Q: The most distinctive residue of this site is an acidic glutamate on a helix, touched by three nanobody residues at once in the starting model. Which proteins are these?
Target, a probable TetR-family transcriptional regulator from Actinomycetes (possibly one domain of it): MTREPKQDRSRVTRGHLLEVTIDCLAESGWGATTVSLVAQRAGVSRGATQHHFPTREDLITAALEVMFDARMEQARREATDLPTGEGRTEAVVSRLVDYYTGTLFKAALQVWTAAAADPELRARIVPLEERFGRVAHRTAVEHFGFDDADPVAHRLVQATLDLARGLGLADVLTDDSKRRAEIVRQWAAQLDAALPRSGELAEPRSGELVEPRSGELVEPRSGESVEPRSGESVEPRSLDVAVLD
Starting nanobody: QVQLVESGGGSVQAGGSLRLSCAASGSTSRIKQMGWFRQAPGKEREGVAALYRRSGITYYADSVKGRFTVSLDNAKNTVYLQMNSLKPEDTALYYCAAARKSWNDPLGSEPNDYWGQGTQVTVSA

Here is the predicted structure of the unmutated complex.
């Protein structure tokens, strides 16, 4: 006895539509990614698609939100596999960069550039960008184990996220995984030199890099929440969506 | 390629619980959808539960909603099926499946590229 679908069943699942939307954005760009194209690629009617997502913007923002949230949850679960000492900083940087080299990041780039030129889309995307930036920053701080109340640590985490996005952008057209790995290693060494962990003072790393010397020990702040408050606008943009991929 | 190995099957009385596991190995990075299917003797294979790997969104056959939960541990490349409040009609050979494409009906068999060998679940009255 086969199970009979319900009368009002849609043959469209929300999950499938969101997957197809991300792929369409990454492969065909913003201009081509309409509700009609997504419905066609998903193998369903436009009407069934519009039942779930009345507008293109509804579909796109839902796809970005759902995929970002899922990726951040995955990142939290993966944190248990990070080294508990030497090598942790490099592992975290490497994971951040890996998140920006996938299809979700390519899709987000399409939306980001489109939003820059479209005030209505921008109004929808900016709040997502702000939330995604805060969540990505907090998650990175937790994974690194740095004291975010230290302004140097705060800015270097911001710089790390910007670097990861830049490396992801460089990967859009060509495979440069070897170059990325070298940059990740170098940057992690710089972070470790600049941000000694609990009980660690600015001991020079073995390397040709800018080595900390006398005076380079940025005093560890006592971890006071001196400030930057929630809503610090210097946080990275919603392109952090691609971190999830 | 991808290999799927199920475990966790067994015999249980009605009302009991079992947890199935499916470990995926090989080139798993391209898997977009995973799910559980079952086949009772003399019946067609039917979808039980599935999820979209990227989003984590799940879908269930009506006959198991509220009783079964599918979940994924990406770090271990393992999908689980928690089966609670089991009934004799849940008796079947349970298969894990995976697809490189998402499918509009994730409980349909056609899009799955990889299948496990199956693990038997028997629920006695």
């Amino acid at each position: 006895m086969t199970r009979e679908p319900k009368q009002d069943r849609s043959r469209v699942t929300r999950g499938h539509l969101l997957e197809v939307t991300i792929d369409c954005l990454a492969e065909s760009g913003w201009g081509a990614t309409t509700v009609s194209l997504v419905a066609q690629r998903a193998g369903v009617s436009r009407g069934a698609t519009q039942h779930h997502f009345p507008t293109r913007e509804d579909l796109i923002t839902a796809a970005l939100e759902v995929m970002f949230d899922a990726r951040m949850e995955q990142a939290r679960r993966e944190a248990t596999d990070l080294p508990t000492g030497e090598g942790r900083t490099e592992a975290v940087v490497s994971r951040l960069v890996d998140y920006y080299t996938g299809t979700l990041f390519k899709a987000a780039l399409q939306v980001w550039t489109a939003a820059a030129a479209d005030p209505e889309l921008r109004a929808r995307i900016v709040p997502l960008e702000e939330r995604f930036g805060r969540v990505a920053h907090r998650t990175a701080v937790e994974h690194f184990g740095f004291d975010d109340a230290d302004p140097v640590a705060h800015r270097l985490v911001q710089a790390t996220l910007d670097l990861a996005r830049g490396l992801g952008l460089a990967d859009v057209l060509t495979d440069d995984s070897k170059r990325r790995a070298e940059i990740v290693r170098q940057w992690a060494a710089q972070l470790d030199a600049a941000l000694p962990r609990s009980g660690e003072l600015a001991e020079p790393r073995s390397g040709e890099l800018v080595e900390p010397r006398s005076g380079e020990l940025v005093e560890p702040r006592s971890g006071e929440s001196v400030e930057p408050r929630s809503g610090e606008s210097v946080e990275p943009r919603s392109l952090d969506v691609a971190v999830l991929d | 390629q991808v290999q799927l190995v199920e475990s966790g099957g067994g015999s249980v009385q009605a009302g009991g619980s079992l947890r199935l596991s499916c470990a995926a190995s090989g080139s798993t990075s391209r898997i977009k959808q995973m799910g559980w299917f079952r086949q009772a003797p003399g019946k067609e294979r039917e979808g039980v539960a599935a999820l979209y790997r990227r989003s984590g969104i799940t879908y269930y056959a009506d006959s198991v909603k509220g009783r079964f939960t599918v979940s994924l541990d990406n770090a271990k490349n393992t999908v689980y099926l928690q089966m609670n409040s089991l009934k004799p009609e849940d008796t079947a050979l349970y298969y894990c499946a995976a697809a490189r494409k998402s499918w509009n009906d994730p409980l349909g068999s056609e899009p799955n590229d990889y299948w496990g060998q199956g693990t038997q679940v028997t629920v006695s009255a």

A: The glutamate is the target's E19. TetR-family proteins typically bind DNA and respond to small molecules. Numbers run sequentially along each chain, not by an antibody scheme. Every structure and every verdict here is computed; no binding has been measured.

In the starting model, the nanobody's Y52 (CDR2) packs against the target's G15, H16 and E19. Its R54 (CDR2) forms salt bridges with E19 and D23, and K32 (CDR1) forms another with D23. From CDR3, S102 hydrogen-bonds to H16 and rests on E19.

Q: The first candidate pairs Y59F in CDR2 with W103S in CDR3. What do the old residues do?

A: Y59 only grazes the target's T13, and W103 only grazes H16. Predicted binding is improved, so both mutations enter the template. F59 now packs on V12, while S103 makes only slight contact with V12 and H16. The pose shifts, and T58 gains a backbone hydrogen bond to R11. A greasy ring meeting a greasy valine probably helps, but the two mutations are not separated.

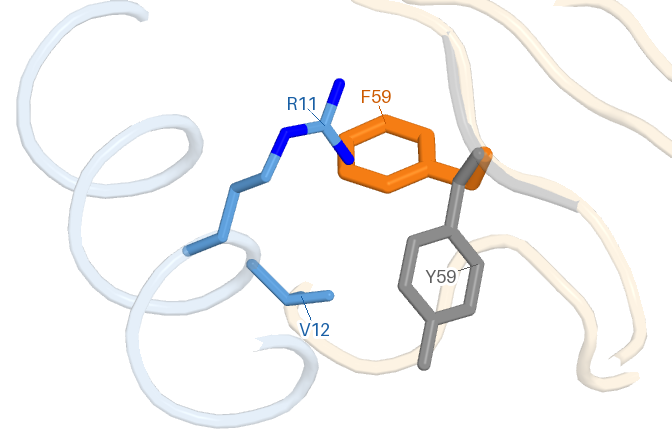
Y59F near the target's R11 and V12, with the old side chain gray, the new one orange and the target's residues blue. These views use one predicted model apiece and draw its polar contacts as dashes; the text goes by what most predictions agree on, which may be fewer bonds.

Q: Next, Y52D with P106G. What is at stake?

A: Y52 covers G15, H16 and E19, and P106 in CDR3 packs on V12. The pair is predicted to be very harmful, and the template stays. The model no longer places the nanobody with confidence, so there are no new contacts to read. Losing the aromatic ring at 52 is a likely cause, though P106G may contribute.

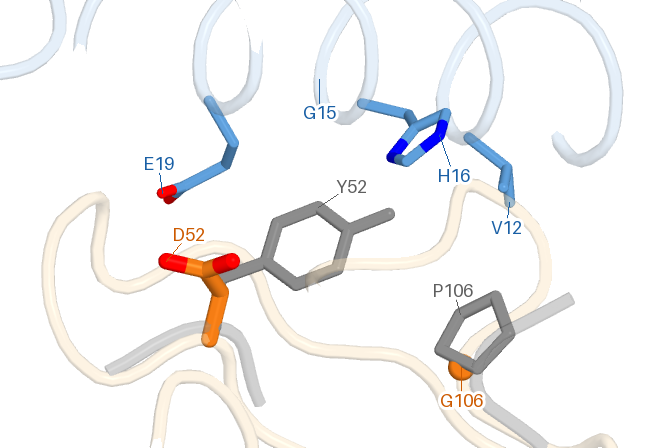
Y52D and P106G, drawn with the target's V12, G15, H16 and E19.

Q: What about a positive charge at the same place: Y52R with P106V?

A: The starting contacts are the same: Y52 on G15, H16 and E19, P106 on V12. The candidate is predicted to weaken binding severely, and the template is kept. Again no trustworthy pose emerges. Arginine could in principle attract E19, so charge alone is a poor explanation; the missing ring fits both results, with P106V a possible accomplice.

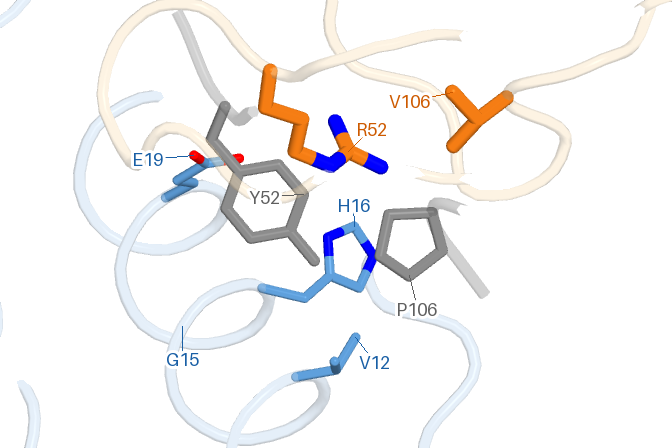
Y52R and P106V, drawn with the target's V12, G15, H16 and E19.

Q: S103R is a single mutation in CDR3. Does the serine matter?

A: S103 makes only light contact with V12 and H16. The predicted effect is negative, and the template does not change. R103 grazes H16 alone. A large charged side chain seems to find no partner here.

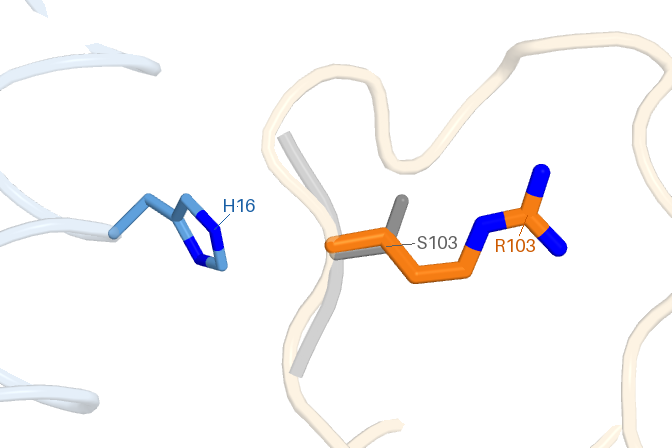
S103R beside the target's H16.

Q: And N104D, one position along?

A: N104 hydrogen-bonds to the target's T13 and packs on H16. The mutation is predicted to destabilize the complex, so N104 stays. D104 still packs on H16 but loses the bond to T13. A neutral amide appears to suit this spot better than a negative charge.

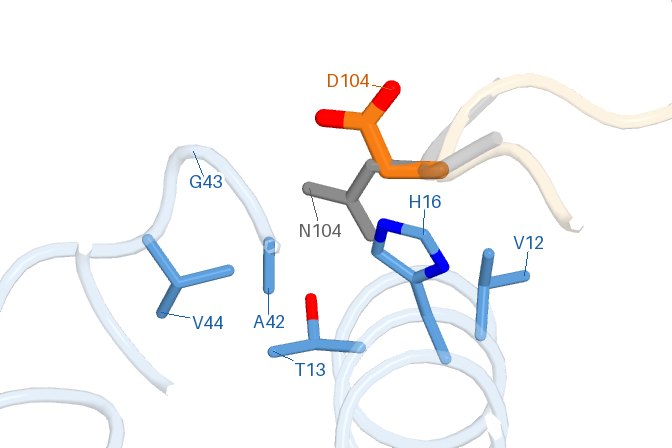
N104D among the target's V12, T13, H16, A42, G43 and V44.

Q: Now Y52R with F59L, both in CDR2?

A: Y52 packs on G15, H16 and E19; F59 packs on V12. Predicted binding is sharply reduced, and neither mutation is kept. This time there is a pose to read: R52 hydrogen-bonds to the backbone of V12 and packs on H16, but leaves G15 and E19. L59 still packs on V12. R54 gains a hydrogen bond to T103, while S55 loses its backbone hydrogen bond to E19. The new polar contacts apparently do not repay the lost aromatic surface, though the pair cannot be divided.

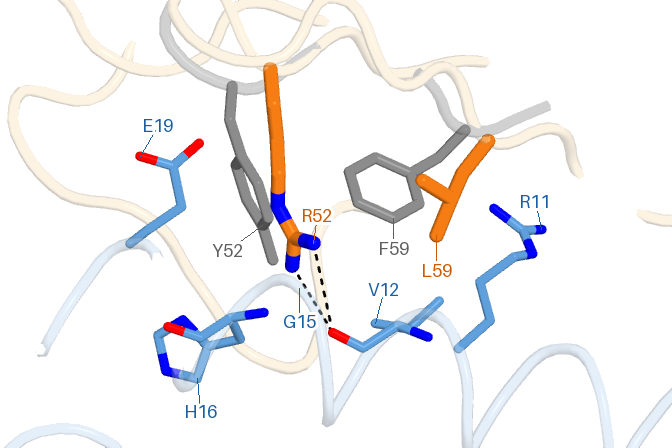
Y52R and F59L near the target's R11, V12, G15, H16 and E19.

Q: S55D with S103R?

A: S55, in CDR2, hydrogen-bonds to E19 through both backbone and side chain, and packs on M67; S103 touches V12 and H16 lightly. The pair is predicted to be strongly harmful, and the template stands. No confident placement survives. S103R alone costs less than this, so S55D probably adds harm, plausibly by setting one acid against another at E19.

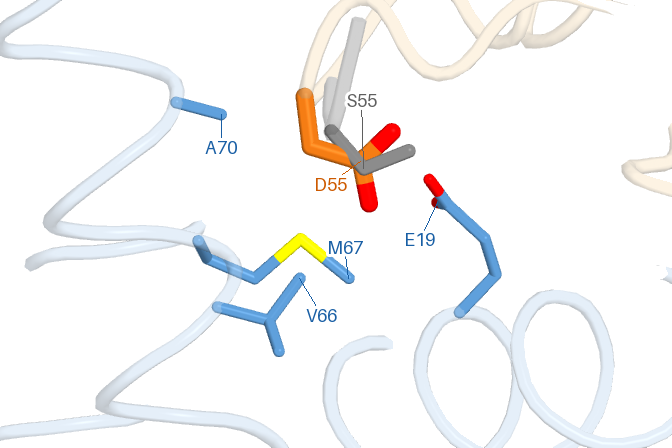
S55D near the target's E19, V66, M67 and A70.

Q: Y52E with P106T?

A: The same two contacts are exposed: Y52 on G15, H16 and E19, P106 on V12. The complex is predicted to be badly destabilized, and the template is unchanged. The pose is lost once more. An acid facing E19 may make matters worse, but loss of the ring remains the reason that also covers arginine.

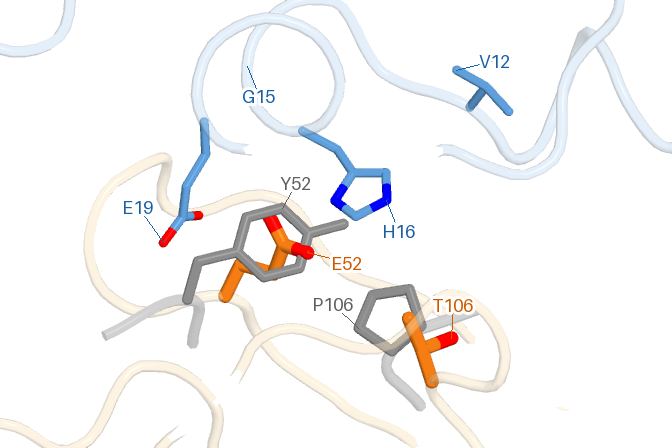
Y52E and P106T, drawn with the target's V12, G15, H16 and E19.

Q: What does S102G remove?

A: It removes a small hydroxyl side chain in CDR3 that hydrogen-bonds to H16 and rests on E19. Predicted binding falls steeply, so S102 remains. G102 merely brushes H16. The likely reason is simple: glycine has no side chain with which to keep those contacts.

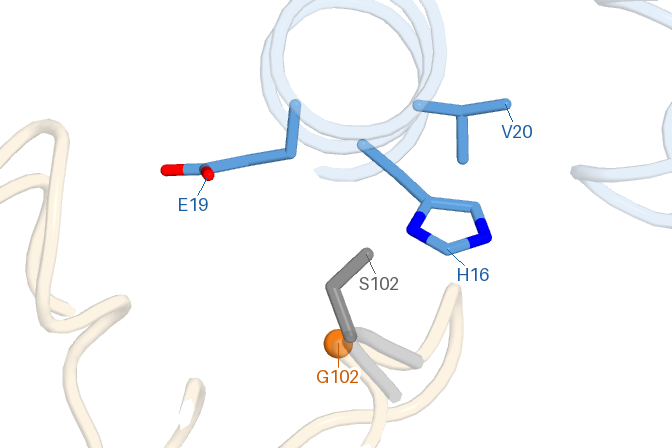
S102G near the target's H16, E19 and V20.

Q: R54T with S103D?

A: R54 forms salt bridges with E19 and D23, hydrogen-bonds to E19's backbone and packs on I22 and M67. S103 makes only light contact. The predicted effect is negative, and both old residues stay. T54 still hydrogen-bonds to E19 and D23 and packs on I22, T103 and L104, but the pose shifts and S102 no longer rests on E19. Swapping a positive charge for a neutral group beside two acids probably costs something; S103D may share the blame.

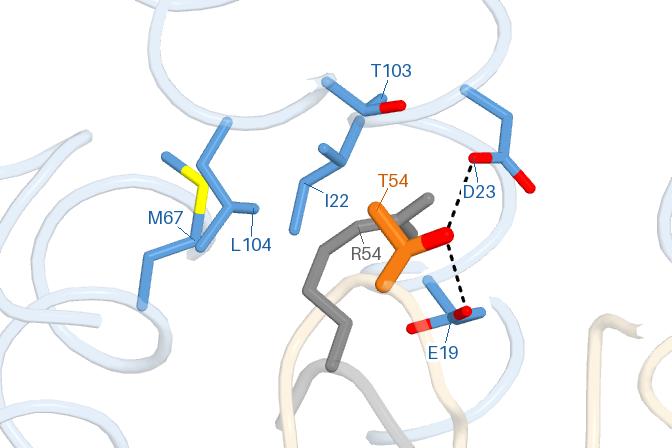
R54T among the target's E19, I22, D23, M67, T103 and L104.

Q: F59L on its own?

A: F59 packs on V12. The mutation is predicted to be very harmful, and F59 is retained. L59 touches both D8 and V12, and Y52 gains contact with V12, yet the pose shifts and S55 loses its side-chain hydrogen bond to E19. Greasiness alone seems insufficient; the aromatic ring may matter.

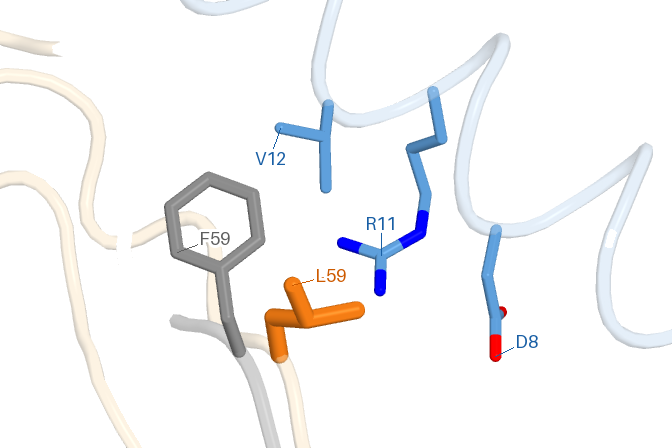
F59L near the target's D8, R11 and V12.

Q: Y52F removes just one hydroxyl. What follows?

A: Y52 packs on G15, H16 and E19 and shows no hydrogen bond through that hydroxyl. The mutation is predicted to strengthen binding, and F52 joins the template. F52 packs on the same three residues in a slightly different pose. The contacts do not show the gain directly; shedding a polar group without a visible partner is a plausible reason.

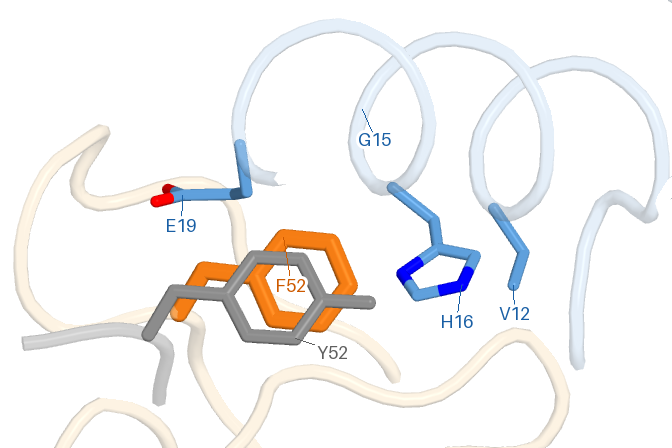
Y52F against the target's V12, G15, H16 and E19.

Q: D105G, in CDR3?

A: D105 hydrogen-bonds to the target's Q7. Predicted binding is reduced, so the aspartate stays. G105 only skims E4 and V12, though N104 gains packing on T13. The lost hydrogen bond is the likeliest cost.

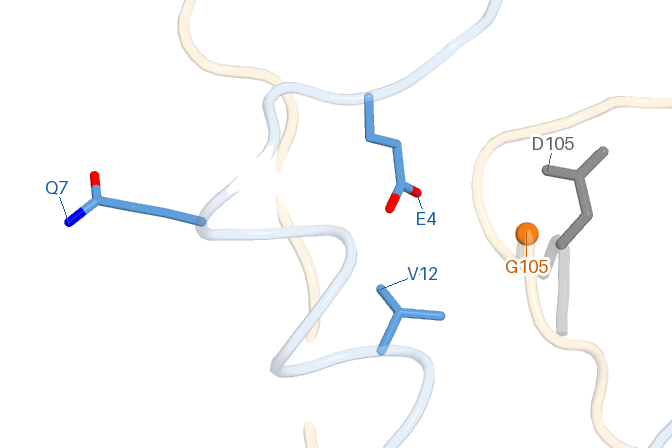
D105G near the target's E4, Q7 and V12.

Q: S102G again, now alongside F52?

A: S102 still hydrogen-bonds to H16 and packs on E19. The mutation is again predicted to weaken binding greatly, and the template holds. G102 keeps a backbone hydrogen bond to H16. N104 swings away from T13 to hydrogen-bond with H16 and the backbones of A42 and G43. Those extra bonds evidently do not make up for the serine's side chain.

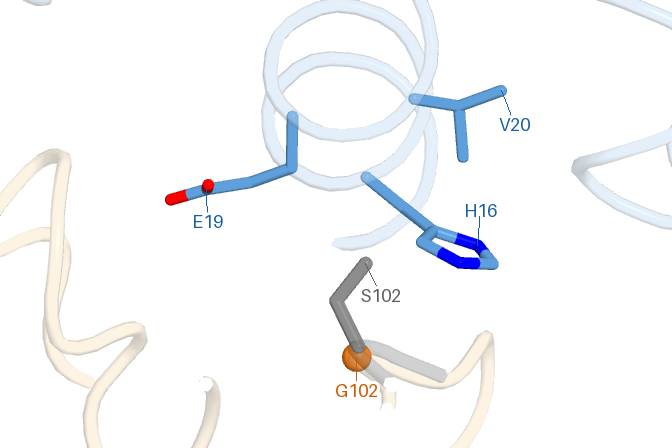
S102G near the target's H16, E19 and V20, in the F52 template.

Q: K32Q in CDR1 with R53T in CDR2?

A: K32 forms a salt bridge with D23; R53 has no steady contact with the target. The pair is predicted to be helpful, and both mutations are carried forward. Q32 hydrogen-bonds to D23, T53 also lacks a steady contact, and R54 gives up its packing on M67. The contacts do not explain the gain. Perhaps D23, already paired with R54, has little need of a second positive charge.

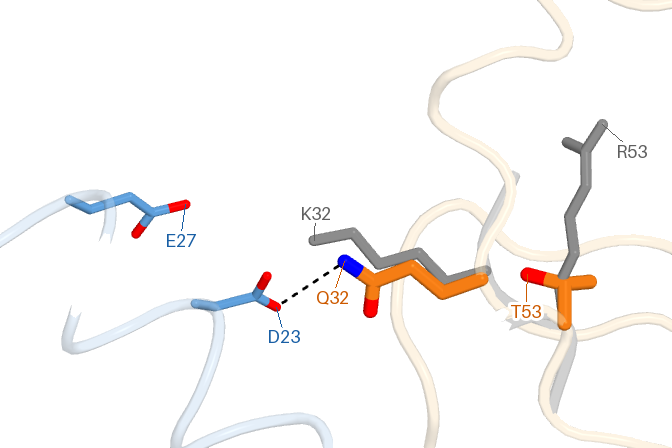
K32Q and R53T near the target's D23 and E27.

Q: F52Y with N104I?

A: F52 packs on G15, H16 and E19; N104 hydrogen-bonds to T13 and packs on H16. The candidate is predicted to destabilize the complex, and the template is kept. Y52 covers the same three residues, while I104 packs on V12, T13 and H16 without the hydrogen bond. Restoring the hydroxyl at 52 and losing the amide at 104 could each contribute.

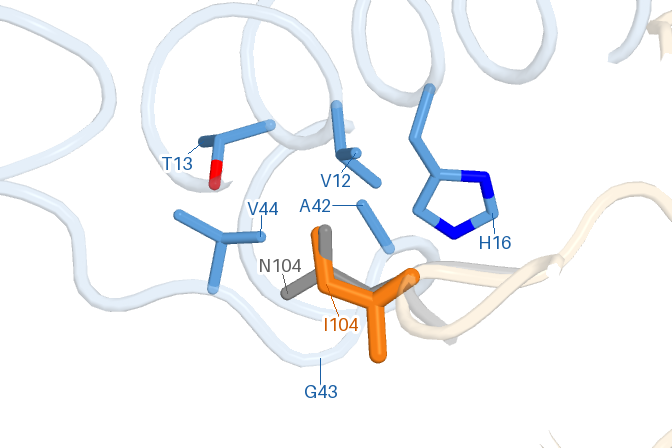
N104I among the target's V12, T13, H16, A42, G43 and V44.

Q: And F52V?

A: F52 packs on G15, H16 and E19. Predicted binding collapses, and F52 stays. No confident pose remains to examine. Valine is greasy too, but probably too small, and without a ring, to cover that surface.

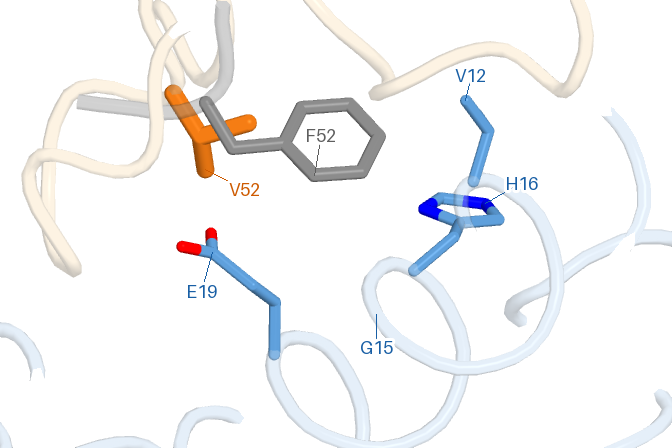
F52V, drawn with the target's V12, G15, H16 and E19.

Q: Which design stands as the overall best?

A: It is the template carrying K32Q, Y52F, R53T, Y59F and W103S, predicted to bind far better than the start.
Best design: QVQLVESGGGSVQAGGSLRLSCAASGSTSRIQQMGWFRQAPGKEREGVAALFTRSGITFYADSVKGRFTVSLDNAKNTVYLQMNSLKPEDTALYYCAAARKSSNDPLGSEPNDYWGQGTQVTVSA

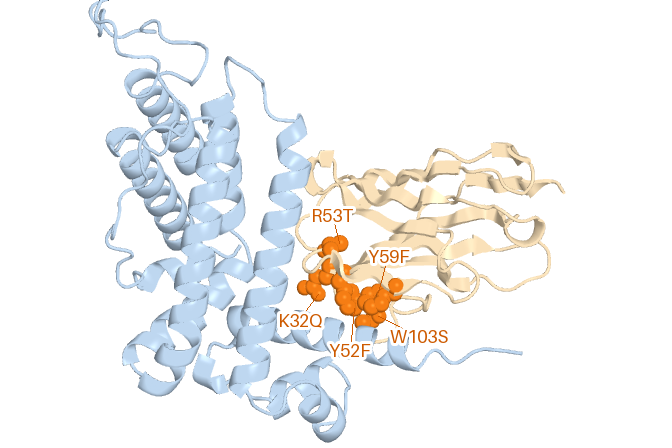
The whole complex, with the target pale blue, the nanobody pale orange and the side chains that differ from the start shown as orange spheres.

Q: What, then, does this target want from a binder?

A: The predictions favor an aromatic ring at 52, over G15, H16 and E19, with phenylalanine ahead of tyrosine; valine fails there, as does every candidate with a charged residue. They favor phenylalanine at 59, against V12, over leucine.

Around the acids, they favor arginine at 54, facing E19 and D23, and serine at 55, though each was tested only alongside another mutation. Glutamine at 32 is acceptable beside D23, but its own share of the gain is unknown.

In CDR3, serine at 102 is the clearest need, for H16 and E19. Asparagine at 104 suits T13 and H16 better than aspartate, and probably better than isoleucine. Aspartate at 105 beats glycine, although its bond to Q7 is not among the best design's main contacts. Arginine at 103 is best avoided. Proline at 106 touches V12, but its replacements always came with changes at 52, so its worth stays open.

Two spots remain untested: the nanobody's D62 lies near the target's D8, and its D73 near E78 and D81, where like charges may repel.